# Minibinder against a GNAT family acetyltransferase from Thermus

Target sequence: MIRPLLPGGWETARALLQEANLPLEGLEAARLFLLEEEGHPLGLVGYEGYPPFALLRSLVVAKEFRGRGLGLRLLRFAINEVKSRGFKEAYALSQTISELLVREGFAEVPRQMAPPPLLASQEFQGACPASARLFRMVFEDET

Starting binder: NRSRRRGRLVLAEFAGGEPFEADVEEMKAIIEAAESMPDLKERVKRRYPQLSADEVERLLNAVEKYLRQ

Every structure and binding outcome described here is a computational prediction, not a measurement.

## Arg68Lys

Arg68Lys seems to help predicted binding relative to the starting design. Position 68 lies at the end of the binder's third helix, where arginine forms a salt bridge with Glu36 on a target strand. Lysine keeps that bridge with a smaller charged group. The contacts are otherwise alike, so they do not explain the gain. This variant becomes the baseline, the best design so far and the one on which further substitutions are made.

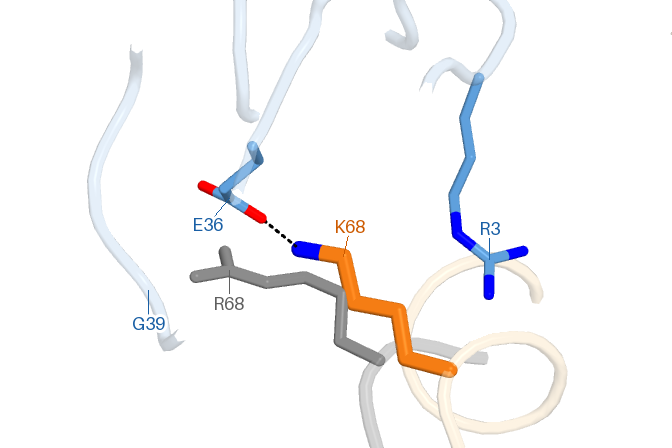
Arg68Lys near target Arg3 and Glu36, with the old side chain in gray, the new one in orange and target residues in blue. Each close-up shows one of several predicted models, with close polar atoms joined by dashes; the description keeps to bonds found in a majority of the models.

## Ile31Tyr + Glu32Tyr

Predicted binding under Ile31Tyr + Glu32Tyr is severely impaired. In the baseline's first helix, Ile31 rests against target Pro4 and Leu6, while Glu32 forms a salt bridge with target Arg31 and hydrogen bonds through its backbone to target Arg31 and Arg85. The variant cannot be placed reliably on the target. Adjacent aromatic rings may be too bulky here, though neither can be blamed individually.

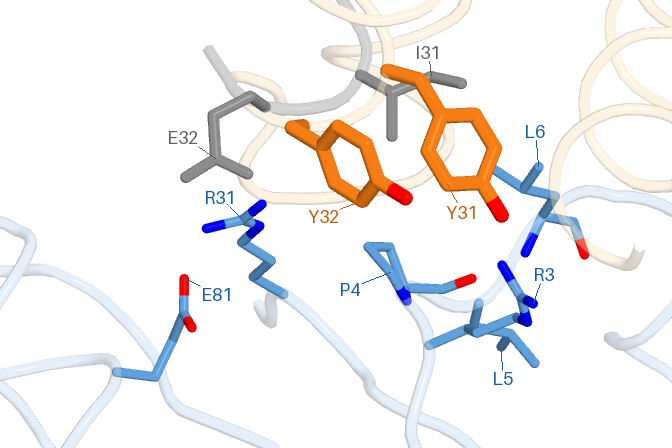
Ile31Tyr + Glu32Tyr laid onto the earlier design's pose, near target Pro4, Leu6 and Arg31.

## Pro38Lys + Lys41Leu

Predicted affinity with Pro38Lys + Lys41Leu improves on the baseline. Both positions are in the binder's second helix. Pro38 only leans on target Glu28, whereas Lys38 adds a backbone-to-backbone hydrogen bond to it. Proline has no amide hydrogen to donate, so replacing it plausibly allows this pairing. Leu41 just grazes target Pro7, which Lys41 contacted more fully.

Nearby, binder Met37 gains packing and a backbone hydrogen bond with target Glu28, and binder Ser36 settles against target Ala30. The credit cannot be divided between the substitutions, and both enter the baseline.

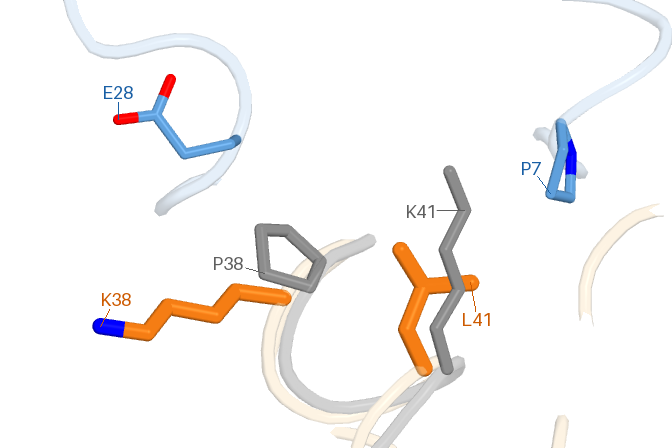
Pro38Lys + Lys41Leu with target Pro7 and Glu28.

## Asn61Arg + Lys68Arg

With Asn61Arg + Lys68Arg, binding is expected to decrease relative to the baseline. Asn61, in the third helix, hydrogen bonds to the backbone of target Gly8, while Arg61 merely lies against that residue. Arg68 keeps the salt bridge to target Glu36 but presses close to the like-charged target Arg3. Both the lost bond and the repulsion could contribute, and the result agrees with the earlier preference for Lys68.

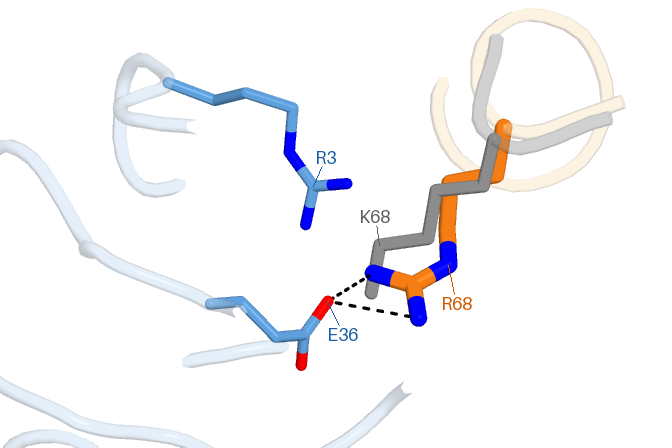
Lys68Arg with target Arg3 and Glu36.

## Glu64Tyr

Glu64Tyr appears in the model to impair binding greatly. Glu64, in the third helix, lies against target Leu6. Tyrosine keeps this contact, reaches target Arg3 and hydrogen bonds to target Glu36. These added contacts do not account for the decline. One possibility is that the ring fits poorly where a flexible, acidic side chain is comfortable.

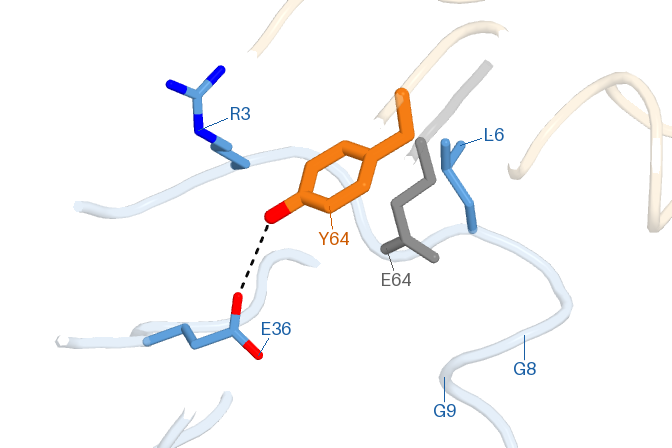
Glu64Tyr with target Arg3, Leu6 and Glu36.

## Leu67Glu + Lys68Asn

Leu67Glu + Lys68Asn is expected to lower affinity for the target. Position 67, near the end of the third helix, only brushes target Arg3 as either leucine or glutamate. The short, neutral Asn68 hydrogen bonds to target Arg3 but gives up the salt bridge with target Glu36. That exchange is a likely cost, although Glu67 may also matter.

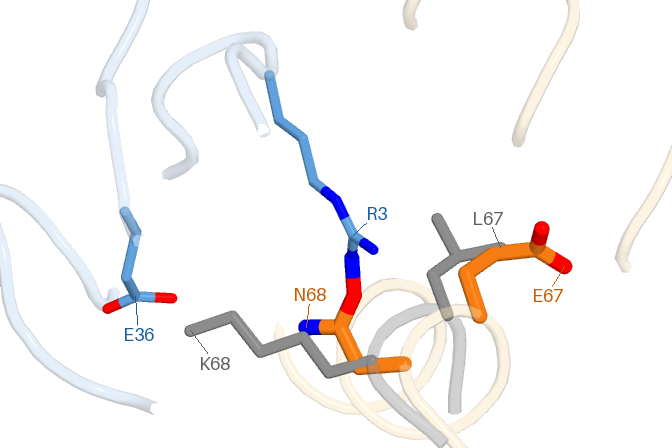
Leu67Glu + Lys68Asn with target Arg3 and Glu36.

## Glu32Phe + Glu64Leu

Glu32Phe + Glu64Leu seems to hurt predicted binding badly, and the model finds no dependable binding arrangement. Hydrophobic residues replace the acid that pairs with target Arg31 and the acid that lies against target Leu6. Losing negative charge near the target's arginines could be responsible, as could poor fit at either site.

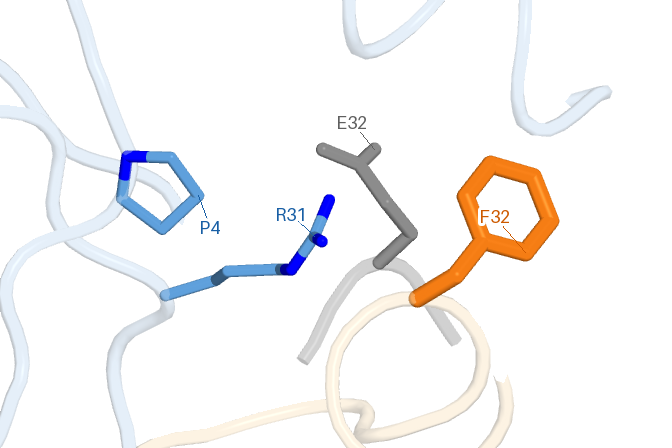
Glu32Phe with target Pro4 and Arg31.

## Ile31Leu + Lys38Arg

Under Ile31Leu + Lys38Arg, modeled binding is strongly impaired. Leu31 still touches target Leu6 but loses target Pro4. Arg38 keeps the backbone pairing with target Glu28, adds a salt bridge to it and reaches target Ala29. Elsewhere, binder Glu32 loses its backbone hydrogen bond to target Arg31, and binder Met37 loses contact with target Leu5. Leucine branches differently from isoleucine and may disturb the local fit, but Arg38 cannot be ruled out.

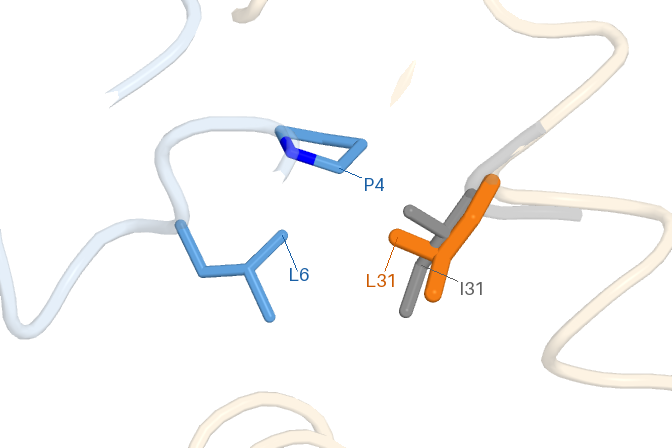
Ile31Leu with target Pro4 and Leu6.

## Ile31Val + Ala34Ile

Predicted affinity with Ile31Val + Ala34Ile falls far below the baseline. Val31 retains contact with target Pro4 and Leu6. Ala34, in the loop after the first helix, hydrogen bonds through its backbone to target Arg31 and Arg85. Ile34 keeps the bond to Arg85 but has only a packing contact with Arg31, and binder Glu57 loses touch with target Pro7. A branched side chain may crowd the loop, and the smaller valine may also fill its site less well.

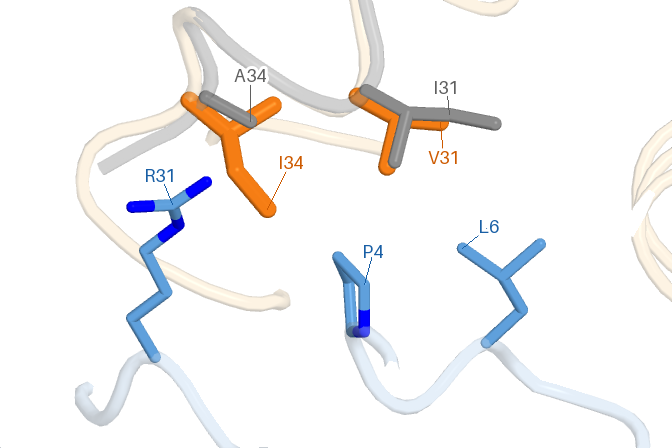
Ile31Val + Ala34Ile with target Pro4, Leu6 and Arg31.

## Ile31Lys + Lys68Glu

With Ile31Lys + Lys68Glu, binding is expected to drop sharply, and the binder's placement becomes uncertain. Lys31 brings a charge to the nonpolar patch formed by target Pro4 and Leu6. Glu68 puts an acid where the baseline pairs a base with target Glu36. Either mismatch could be enough.

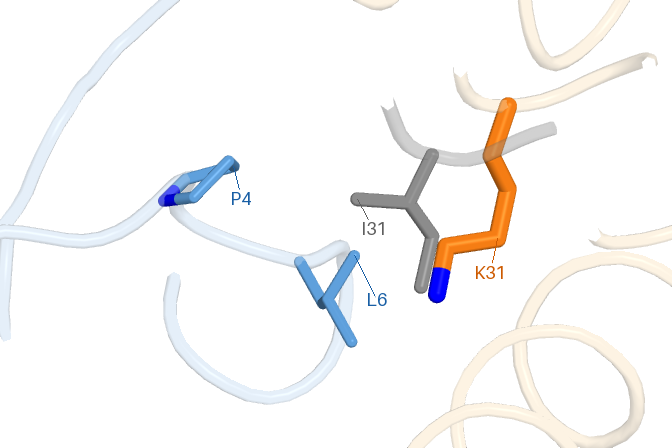
Ile31Lys with target Pro4 and Leu6.

## Met37Gln + Gln50Asp

Met37Gln + Gln50Asp appears in the model to enhance binding. Met37, at the start of the second helix, lies among target Leu5, Leu6, Pro7, Trp10 and Glu28. Gln37 gives up Leu6, Pro7 and Trp10, gains target Leu32 and hydrogen bonds to the backbone of target Leu5. The backbone pairing with target Glu28 and Ala30 persists. Glutamine is about as long as methionine, and its amide can satisfy a backbone polar group in this target loop.

Around it, binder Leu41 and Glu57 now contact target Trp10, and binder Ser36 hydrogen bonds to the backbone of target Glu28, although binder Ile31 loses a backbone hydrogen bond to target Arg31. Position 50 sits in a loop with no consistent target contact before or after. Gln37 is therefore the likelier source of the gain, though it is not tested alone. Both substitutions join the baseline.

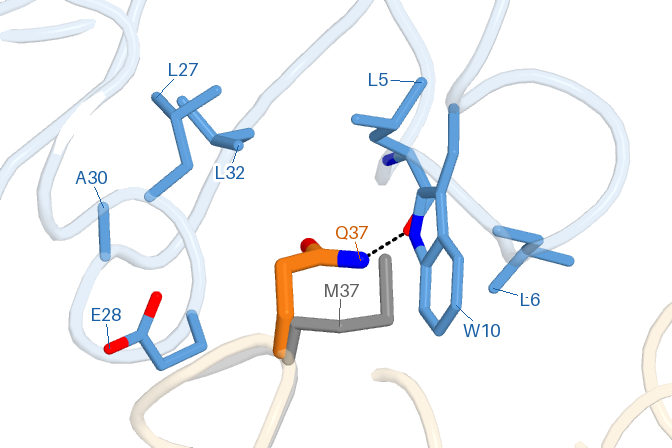
Met37Gln with target Leu5, Trp10, Glu28, Ala30 and Leu32.

## Ile31Leu + Leu40Tyr

Ile31Leu + Leu40Tyr is expected to lower affinity greatly, and no trustworthy complex emerges. Leu40, in the second helix, makes only glancing contact with target Leu5 and Leu6, and there may be no room for a ring there. Leu31 again replaces the isoleucine at target Pro4 and Leu6, so it is also a suspect.

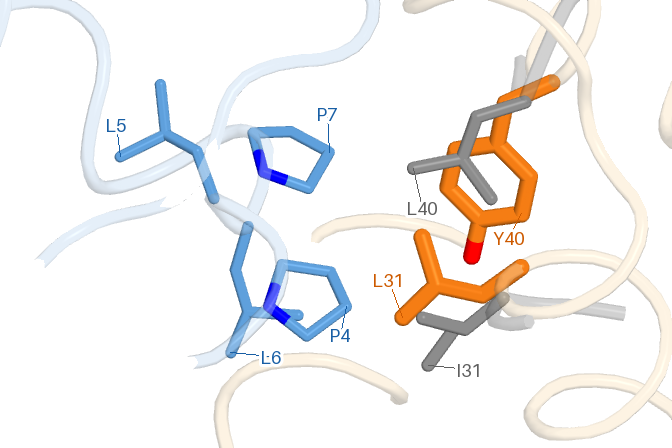
Ile31Leu + Leu40Tyr with target Pro4, Leu5 and Leu6.

## Ile31Ala + Gln37Tyr

Ile31Ala + Gln37Tyr seems very harmful to predicted binding, leaving the binder without a well-defined position on the target. Alanine removes most of the side chain that covers target Pro4 and Leu6. Tyrosine puts a large ring where the Gln37 amide bonds to the backbone of target Leu5. A gap at one site and crowding at the other are both plausible.

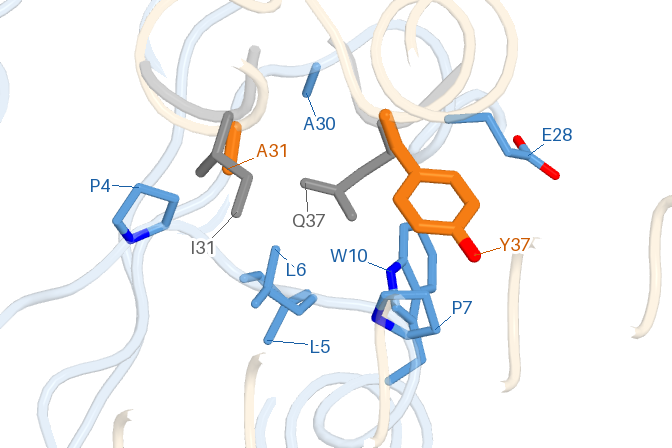
Ile31Ala + Gln37Tyr with target Pro4, Leu5, Leu6 and Trp10.

## Glu35Lys

Predicted binding under Glu35Lys is essentially preserved. Glu35, in the loop between the first two helices, only skims target Ala29, Ala30, Arg31 and Arg85, and Lys35 only skims Ala30 and Arg31. Tolerance of a charge reversal suggests that this side chain contributes little. The baseline keeps Glu35.

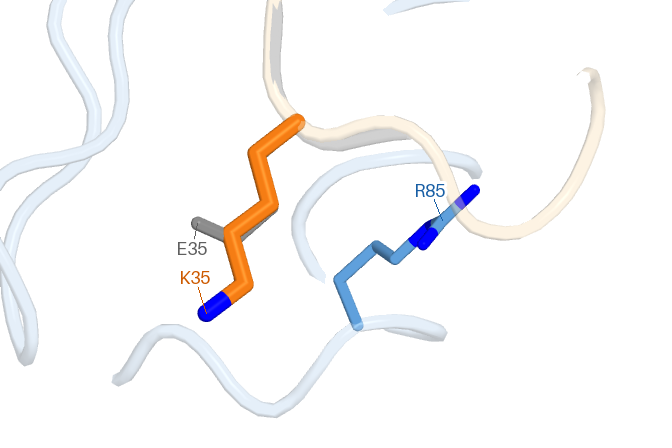
Glu35Lys with target Arg85.

## Glu57Lys

Predicted affinity with Glu57Lys shows no real departure from the baseline. Both residues reach from the third helix to lie against target Pro7 and Trp10. The contact probably relies on the methylene groups they share, not on the charge at the tip. Glu57 stays.

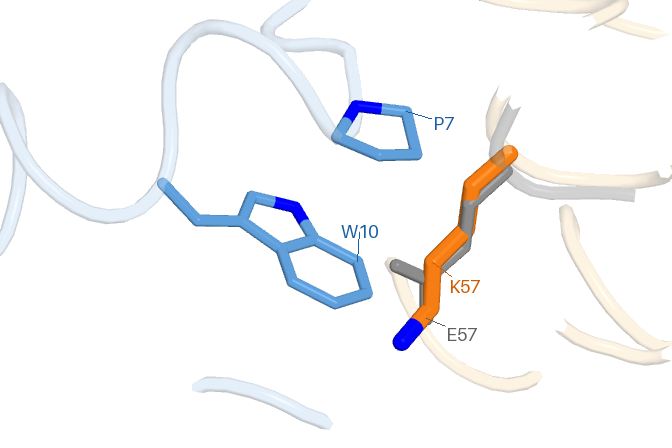
Glu57Lys with target Pro7 and Trp10.

## Ala33Ile + Ala34Leu

With Ala33Ile + Ala34Leu, binding is expected to decrease steeply, and the model cannot settle on a complex. Ala33 ends the first helix and makes marginal contact with target Arg85, while the Ala34 backbone bonds to target Arg31 and Arg85. As with Ile34, extra bulk may keep this turn from approaching the arginines, though neither substitution is isolated.

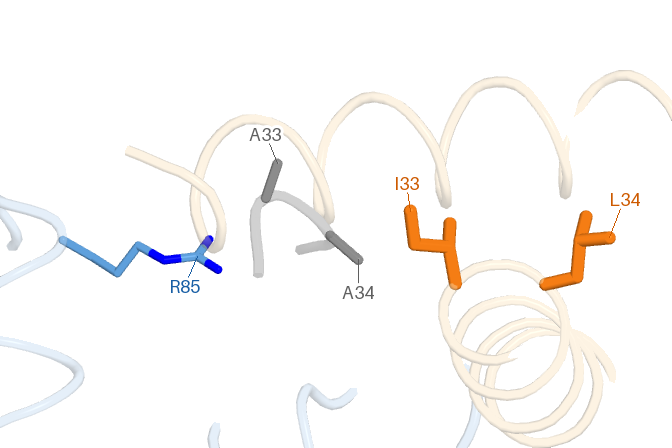
Ala33Ile + Ala34Leu laid onto the earlier design's pose, near target Arg85.

## Glu64Tyr

Glu64Tyr, now modeled on the baseline containing Gln37 and Asp50, again appears to impair binding, though less severely. Tyrosine keeps the contact with target Leu6 and hydrogen bonds to target Glu36, this time without resting on target Arg3. On both backgrounds, then, an added hydrogen bond does not make it a better residue than glutamate.

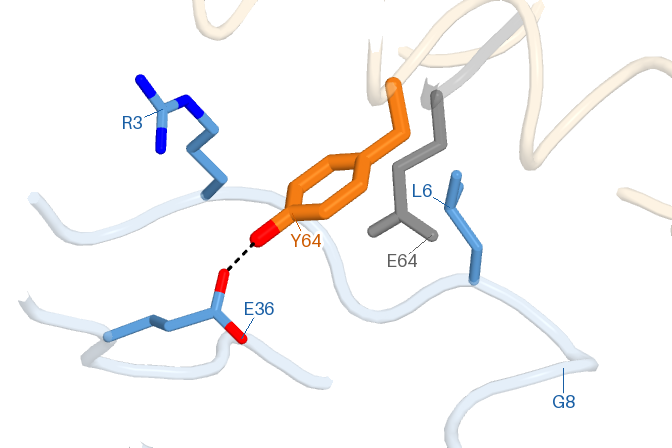
Glu64Tyr with target Arg3, Leu6, Gly8 and Glu36.

## Glu57Arg + Leu60His

Glu57Arg + Leu60His is expected to lower affinity by a wide margin, with no reliable binding geometry. In the baseline, both third-helix residues lie against target Pro7, and Glu57 also meets target Trp10. Since lysine is tolerated at 57, positive charge alone is an unlikely cause. Replacing the nonpolar Leu60 with a polar ring is more suspect, although arginine's bulk may contribute.

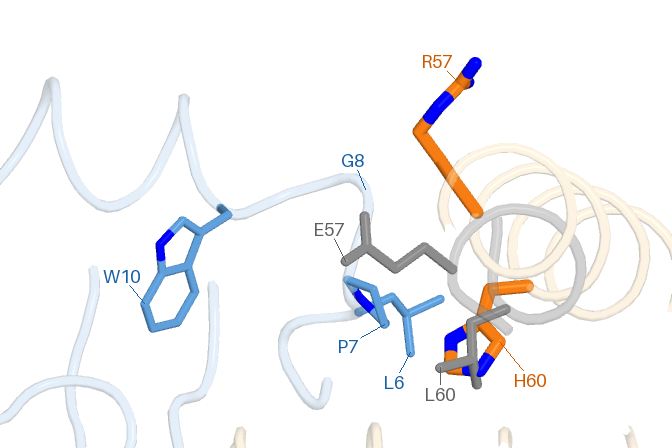
Glu57Arg + Leu60His with target Pro7 and Trp10.

## Glu32Asp

Glu32Asp seems not to matter for predicted binding. In this baseline, Glu32 engages target Arg31 and Arg85 through its backbone, and the shorter aspartate does the same while keeping the negative charge. Glu32 is retained.

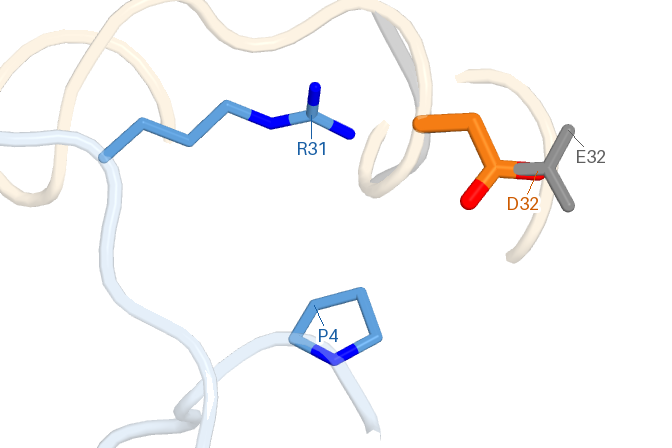
Glu32Asp with target Pro4 and Arg31.

## Final design

The best design carries Met37Gln + Pro38Lys + Lys41Leu + Gln50Asp + Arg68Lys. It is predicted to bind far better than the starting design, and its interface is modeled with confidence.

Final binder: NRSRRRGRLVLAEFAGGEPFEADVEEMKAIIEAAESQKDLLERVKRRYPDLSADEVERLLNAVEKYLKQ

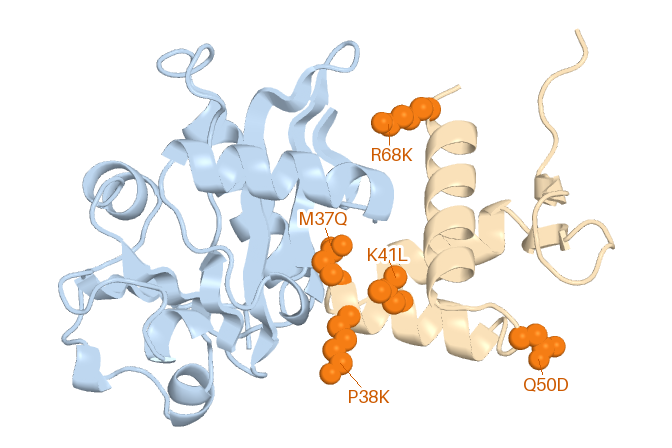
The final complex, with the target in pale blue, the binder in pale orange and side chains that differ from the start as orange spheres.

## What the predictions favor

The predictions favor a binder that follows the target's backbone closely. Binder residues 36 to 38 hydrogen bond to the main chain of target Leu5, Glu28 and Ala30. This stretch does best with serine at 36, glutamine at 37 and lysine in place of proline at 38. The backbone at binder positions 32 and 34 holds target Arg31 and Arg85, with either acid acceptable at 32 and small alanines preferred at 33 and 34.

The target's nonpolar patch suits aliphatic side chains: binder Ile31 on Pro4 and Leu6, Leu60 on Pro7 and Leu41 on Trp10. Every variant replacing Ile31 fares far worse, although each also carries another substitution. Along the third helix, the models favor Asn61 bonded to the backbone of target Gly8, Glu64 against target Leu6 and Lys68 paired with target Glu36. Binder positions 35 and 57 accept either glutamate or lysine.

The predictions argue against tyrosine at 64 and against arginine or loss of positive charge at 68. Less directly, they disfavor aromatic rings at 31, 32, 37, 40 and 60, and larger side chains at 33 and 34. Extra contacts alone do not imply better predicted binding to this target.